# A nanobody interface on an IS200/IS605 family transposase

The target, an IS200/IS605 family transposase from Bacillota: MDGYKKNSHAVYDIKYHVVWVTKYRYKVLYGQIAISTKELIRQGCEAKGTTILQGSVGKEHIYLLLSCPPSLAPSKILQYLKERSSRLLQDQFPELKKKYWGQHLWAKGYFCASVGRVDEETIRNYIAKQSSEEKNETFRIEE

The starting nanobody: QVQLVESGGGLVQPGRSLRLSCAASGYTVSKIIMAWYRQAPGKQRELVASIFNDGTLEYADSVKGRFTISRDNGKNTVYLQMNSLKPEDTAVYYCNVLPDNYWGQGTQVTVSS

Computed backbone of the complex, before any changes:
Amino acid sequence: MDGYKKNSHAVYDIKYHVVWVTKYRYKVLYGQIAISTKELIRQGCEAKGTTILQGSVGKEHIYLLLSCPPSLAPSKILQYLKERSSRLLQDQFPELKKKYWGQHLWAKGYFCASVGRVDEETIRNYIAKQSSEEKNETFRIEE
Amino acid sequence: QVQLVESGGGLVQPGRSLRLSCAASGYTVSKIIMAWYRQAPGKQRELVASIFNDGTLEYADSVKGRFTISRDNGKNTVYLQMNSLKPEDTAVYYCNVLPDNYWGQGTQVTVSS
Repeated sequence: MDGYKKNSHAVYDIKYHVVWVTKYRYKVLYGQIAISTKELIRQGCEAKGTTILQGSVGKEHIYLLLSCPPSLAPSKILQYLKERSSRLLQDQFPELKKKYWGQHLWAKGYFCASVGRVDEETIRNYIAKQSSEEKNETFRIEE
Repeated sequence: QVQLVESGGGLVQPGRSLRLSCAASGYTVSKIIMAWYRQAPGKQRELVASIFNDGTLEYADSVKGRFTISRDNGKNTVYLQMNSLKPEDTAVYYCNVLPDNYWGQGTQVTVSS
């Protein structure tokens, strides 16, 4: 019991700085598309037991600082988020389906790096830099 | 923090080849997303090719089969090999890095008879 609790207590905050982009870098994530993208990513993170510590939906990219359970690889979380959001967004927005010919919304690759405690604040500030009026909102849409 | 220096542009005839280089300092090219963009006069800047830190590649449809992005981790440099060049490839070519979103100064490629 005590060893199990100590292991659980000691292991749990693996933080990742994650970036992925729309295929061809098309600037399609605006208006209702951006709002839906944000909600789909939030829902997917919640379903997988991950926490968005800071996040941003740009017109052609997604920036996240994620807190992940150690049992779940960030590549699996990203695969889930990208595949689910690509399908659901194209189902919801015919202009996306037309622009991507019903193919993948996101580029296949991504950036992912583990984040130490020293770098976390720098990364949070970098992701949050646009709107001061939404400082208490950790996941937001860029102008 | 990051400096990106493009080189290798020039004037060439259609059907010929050029290799562009993007030397990065301040970062390790195997740990970032690198991309080549181009901008023709009067047009929006457009993606040409990307190389992701996991080695995944992406190409614009207009350059698939003709252009190849690669990286040399030892030289900390990303390349764009451009074969079978066409006049419509004429543009300023820029390299870009994510997550920091830095841009190089660009190198001119002109393809004309």

The site spans target strands bearing His17, Tyr63 and Phe111, loops bearing Tyr24, Arg25 and Tyr110, and a helix bearing Tyr126. The nanobody approaches with all three binding loops (CDRs) and part of its framework. Its residues are numbered sequentially, not by an antibody scheme.

All structures and outcomes here come from computation, with no affinity measured. Each variant mutates the working design, the best nanobody so far, and is compared with it.

## CDR1 and CDR3 at the target's strands

Lys31→Val decreases predicted affinity sharply. The CDR1 lysine only grazes target Phe111, yet the variant cannot be placed on the target with confidence. So slight a contact does not explain the loss.

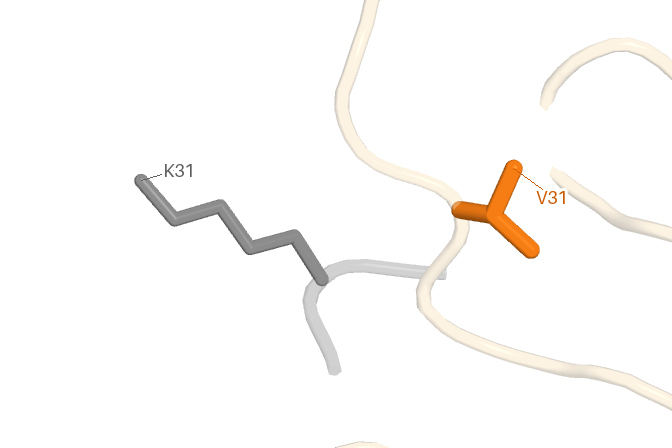
Lys31→Val overlaid on the earlier pose, with old side chains gray, new ones orange and target residues blue in the close-ups, though none is near enough to draw here. Here and below, any dashes link polar atoms that lie close in one sampled model; the text counts only contacts that most of the models share.

Thr56→Ala/Leu98→Ile/Asp100→Glu has a negative predicted effect. In CDR2, Thr56 rests against target Lys108 and Gly109. In CDR3, Leu98 skims target Val19, Val21, Arg25 and Tyr63, while the backbone of Asp100 hydrogen-bonds to target Tyr126. The variant has no reliable pose, and no single mutation can be blamed.

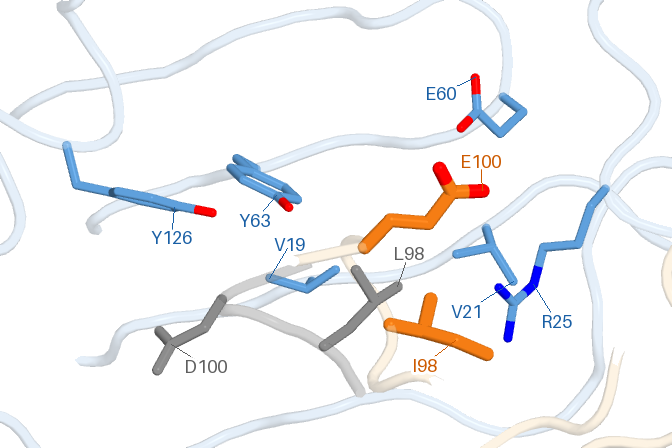
Leu98→Ile/Asp100→Glu overlaid on the earlier pose, with target Val19, Val21, Arg25, Glu60, Tyr63 and Tyr126.

With Leu98→Pro, predicted affinity decreases steeply. The leucine's light contacts give way to an uncertain binding geometry. Proline restricts the backbone and removes its amide hydrogen, so it may distort CDR3 here.

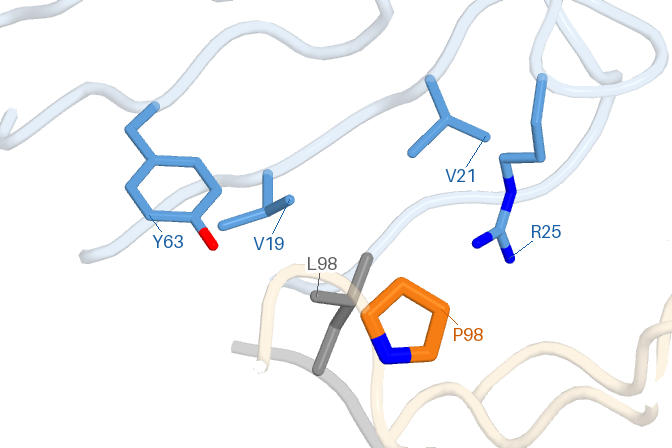
Leu98→Pro overlaid on the earlier pose, with target Val19, Val21, Arg25 and Tyr63.

For Ile32→Val/Pro99→Ala, the predicted effect is strongly negative. Ile32 merely brushes target Phe111, whereas Pro99 lies against target His17 and Phe111 and hydrogen-bonds through its backbone to target Tyr63 and Tyr126. No dependable pose remains. Losing the proline ring is a plausible cause, though it is not isolated, and the starting sequence remains the working design.

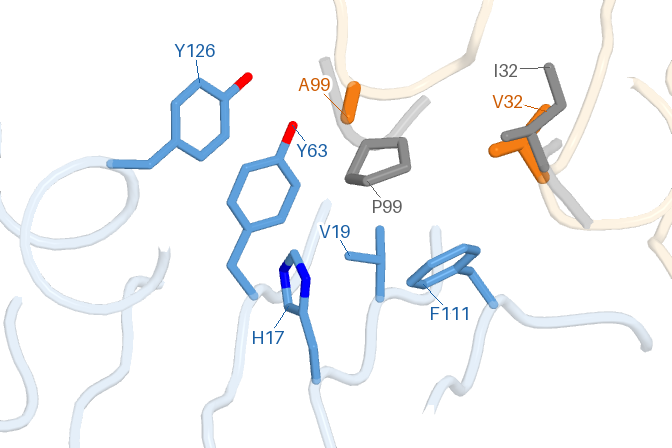
Ile32→Val/Pro99→Ala overlaid on the earlier pose, with target His17, Val19, Tyr63, Phe111 and Tyr126.

## CDR2 and the target's Lys108–Tyr110 loop

Asp54→Phe/Tyr59→Asp/Asp100→Ile leaves predicted affinity about level and is not kept. Phe54 settles against target Tyr110, which the aspartate only grazed, while position 59 loses a faint contact with target Tyr24. Ile100 retains the backbone bond to target Tyr126, which evidently does not require an acidic side chain. Binder Ile33 and Glu58 also gain contacts, without net benefit.

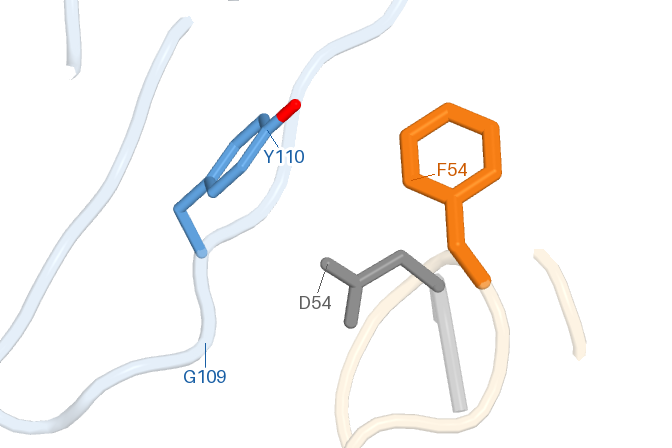
Asp54→Phe with target Gly109 and Tyr110.

Ile32→Met/Thr56→Ser increases predicted affinity and becomes the working design. Met32 touches target Phe111 as lightly as isoleucine did, and Ser56 trades threonine's packing against target Lys108 and Gly109 for a glancing contact with Gly109. These contacts do not account for the gain. Both mutations remove a β-branched side chain, which might let the loops settle more easily.

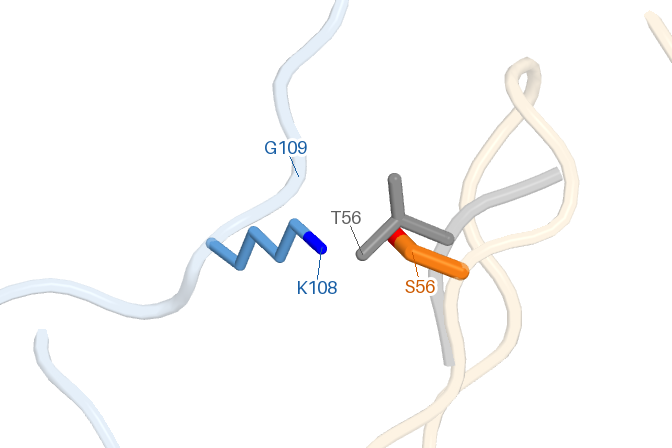
Thr56→Ser with target Lys108 and Gly109.

## CDR3 and the surface around target Tyr63

The predicted effect of Asn53→Pro/Leu98→Tyr/Asp100→Pro is positive, and all three are carried forward. Pro53 nestles against target Tyr110, replacing several marginal contacts. Tyr98 reaches beyond the leucine, hydrogen-bonding to target Glu60 and lying against target His61 and Tyr63.

Asp100 has no persistent contact in the preceding design, but Pro100 meets target Tyr126 and forms backbone hydrogen bonds to it and to target Tyr63. Binder Ser50 also gains a bond to target Arg25. Proline rings suit aromatic faces and may stiffen the loops, although the credit belongs to the group.

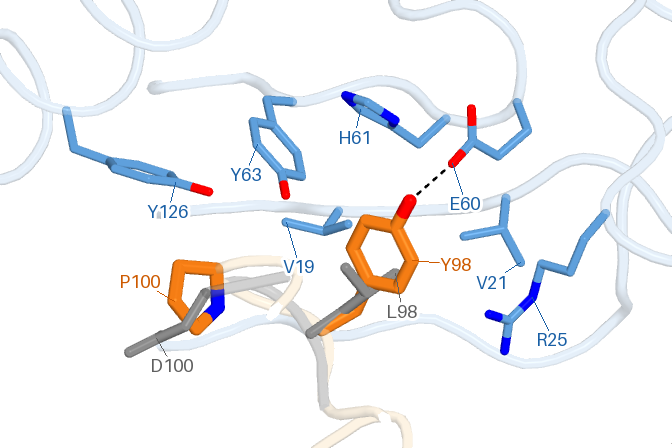
Leu98→Tyr/Asp100→Pro with target Val19, Val21, Arg25, Glu60, His61, Tyr63 and Tyr126.

Tyr98→Leu increases predicted affinity and enters the working design. The bond to target Glu60 disappears, as does Ser50's bond to target Arg25, but leucine now sits firmly against target Val19, His61 and Tyr63. Nonpolar fit appears to outweigh those hydrogen bonds. With leucine restored, the gain over the design that introduced Met32 and Ser56 rests on Pro53, Pro100 or both.

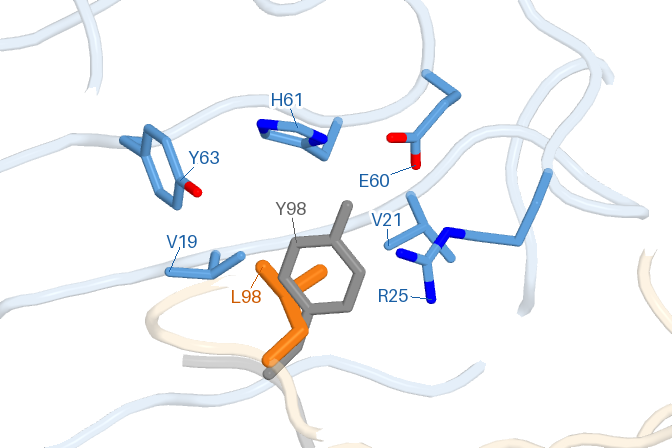
Tyr98→Leu with target Val19, Val21, Arg25, Glu60, His61 and Tyr63.

Asn96→Glu is essentially neutral for predicted affinity, so asparagine stays. This CDR3 position exchanges a hydrogen bond with target Arg25 for a salt bridge. The cost of stripping water from a charged group may cancel the added attraction.

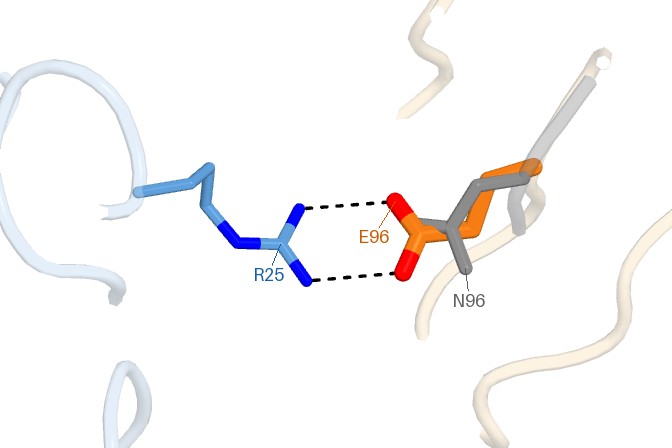
Asn96→Glu with target Arg25.

Ser56→Asn/Leu98→Gln/Pro99→Tyr produces little change in predicted affinity and is set aside. Asn56 restores packing with target Lys108 and Gly109. Gln98 swaps leucine's packing for contact with target Val21 and hydrogen bonds to target Arg25 and Tyr63. Tyr99 keeps proline's partners, target His17, Val19, Phe111 and Tyr126, adding packing with Tyr63 and a hydrogen bond to His17.

Further polar contacts form elsewhere, but binder Pro53 leaves target Tyr110 and binder Glu58 loses packing with target Tyr24. Gains and losses may balance.

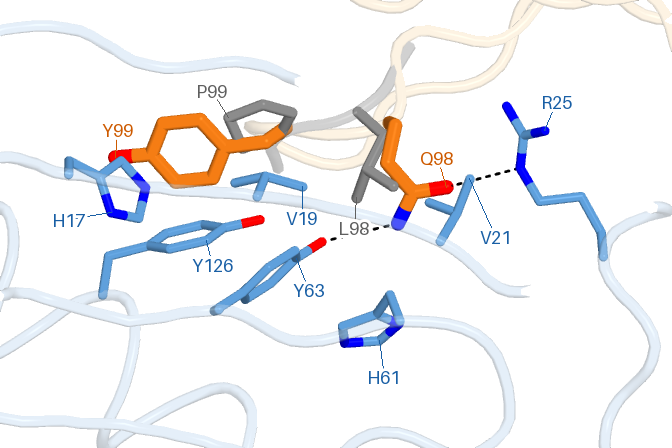
Leu98→Gln/Pro99→Tyr with target His17, Val19, Val21, Arg25, His61, Tyr63 and Tyr126.

## The face toward target Tyr24 and Arg25

Predicted affinity decreases with Ile33→Leu/Ala35→Gly, both in CDR1. Ile33 bridges target Val19, Tyr110 and Phe111, whereas leucine engages only target Val21. Glycine drops alanine's slight contact with target Arg25, and binder Leu47 and Pro53 lose packing with target Arg25 and Tyr110, respectively. Isoleucine's shape may matter, but the glycine could also contribute.

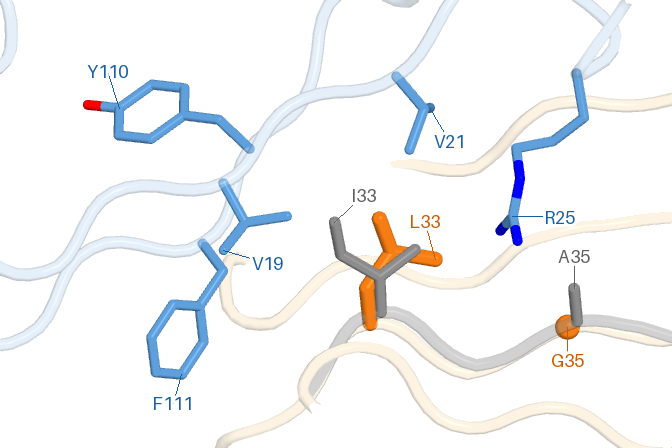
Ile33→Leu/Ala35→Gly with target Val19, Val21, Arg25, Tyr110 and Phe111.

Ala35→Glu has no appreciable predicted effect and is not adopted. The glutamate turns a marginal contact with target Arg25 into a salt bridge, and binder Ser50 and Glu58 also engage that arginine. However, framework Tyr37 loses its hydrogen bond to it, and binder Pro53 parts from target Tyr110. Added charge seems to rearrange the partners without improving the whole.

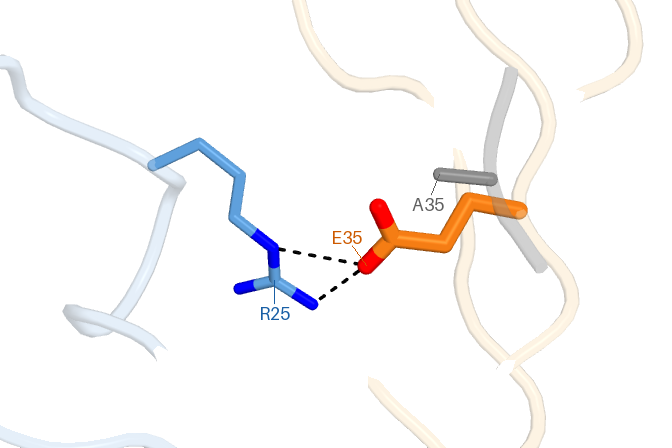
Ala35→Glu with target Arg25.

Glu58→Trp brings a large decrease in predicted affinity. The CDR2 glutamate lies along target Lys23 and Tyr24 and hydrogen-bonds to the Tyr24 backbone. With tryptophan, no convincing pose emerges, perhaps because the bulky ring cannot accept that bond and crowds the target loop.

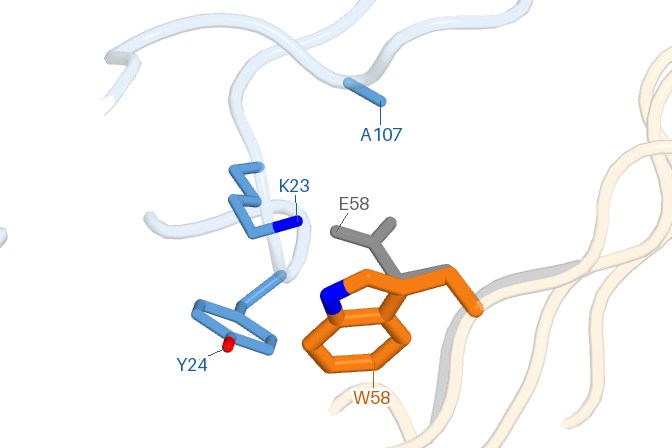
Glu58→Trp overlaid on the earlier pose, with target Lys23, Tyr24 and Ala107.

## The patch around target Phe111

The predicted effect of Pro99→Phe is heavily negative. Phenylalanine keeps target His17, Val19 and Tyr126 and adds Tyr63, but loses Phe111. Binder Tyr37, Pro53 and Glu58 also lose packing, although Ser50 bonds to target Arg25. Bulk alone is an incomplete explanation, since tyrosine is tolerated here. Its hydrogen bond to target His17, or its companion mutations, may compensate for the missing proline.

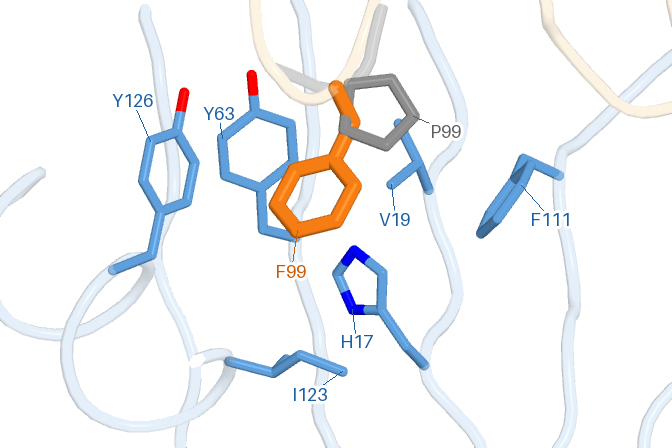
Pro99→Phe with target His17, Val19, Tyr63, Phe111, Ile123 and Tyr126.

Under Ile33→Thr/Ser56→Trp, predicted affinity decreases greatly and the nanobody shifts. Thr33 retains only a trace of isoleucine's packing, at target Phe111, while Trp56 leans on target Lys108 instead of skimming Gly109. Binder Pro53 moves from target Tyr110 to Phe111, and binder Leu98 loses target Tyr63. Either the smaller, polar residue at 33 or the bulk at 56 could be responsible.

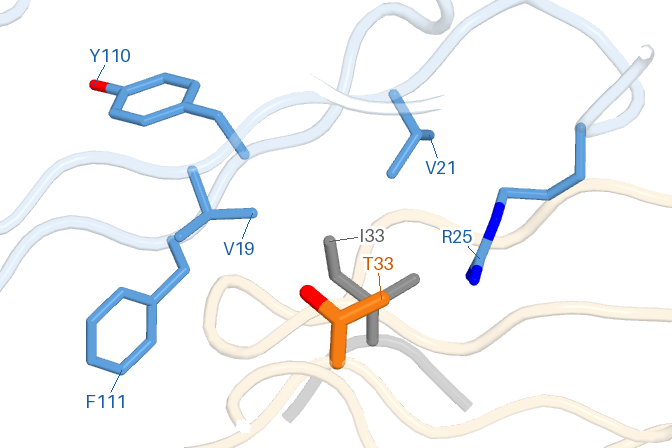
Ile33→Thr with target Val19, Val21, Arg25, Tyr110 and Phe111.

## The assembled interface

The best design overall carries Ile32→Met/Asn53→Pro/Thr56→Ser/Asp100→Pro, with a confidently modelled interface and much higher predicted affinity than the start.

Its sequence: QVQLVESGGGLVQPGRSLRLSCAASGYTVSKMIMAWYRQAPGKQRELVASIFPDGSLEYADSVKGRFTISRDNGKNTVYLQMNSLKPEDTAVYYCNVLPPNYWGQGTQVTVSS

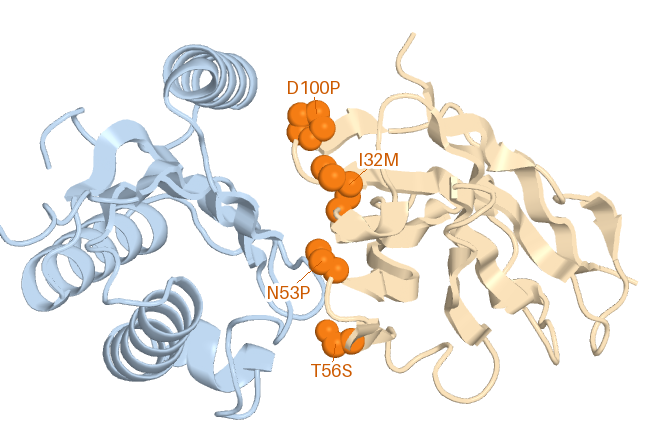
The final complex, with the target pale blue, the nanobody pale orange and side chains differing from the start as orange spheres.

The predictions favor closely fitting nonpolar side chains over the target's strands and neighboring aromatic rings. Binder Ile33 covers target Val19, Tyr110 and Phe111, and binder Leu98 covers target Val19, His61 and Tyr63. The nanobody's Pro99 and Pro100 meet target Tyr126, while its Phe52 and Pro53 rest on the loop leading to target Tyr110. Met32 and the small Ser56 are favored as a pair.

At the polar edge, the models favor retaining binder Glu58 for the target Tyr24 backbone, and the neutral hydrogen-bond partners Tyr37 and Asn96 for target Arg25. Extra salt bridges to that arginine bring no predicted gain. The predictions argue against Val31, Trp58, Pro98 and Phe99 in the binder and, less directly, against replacing its Ile33.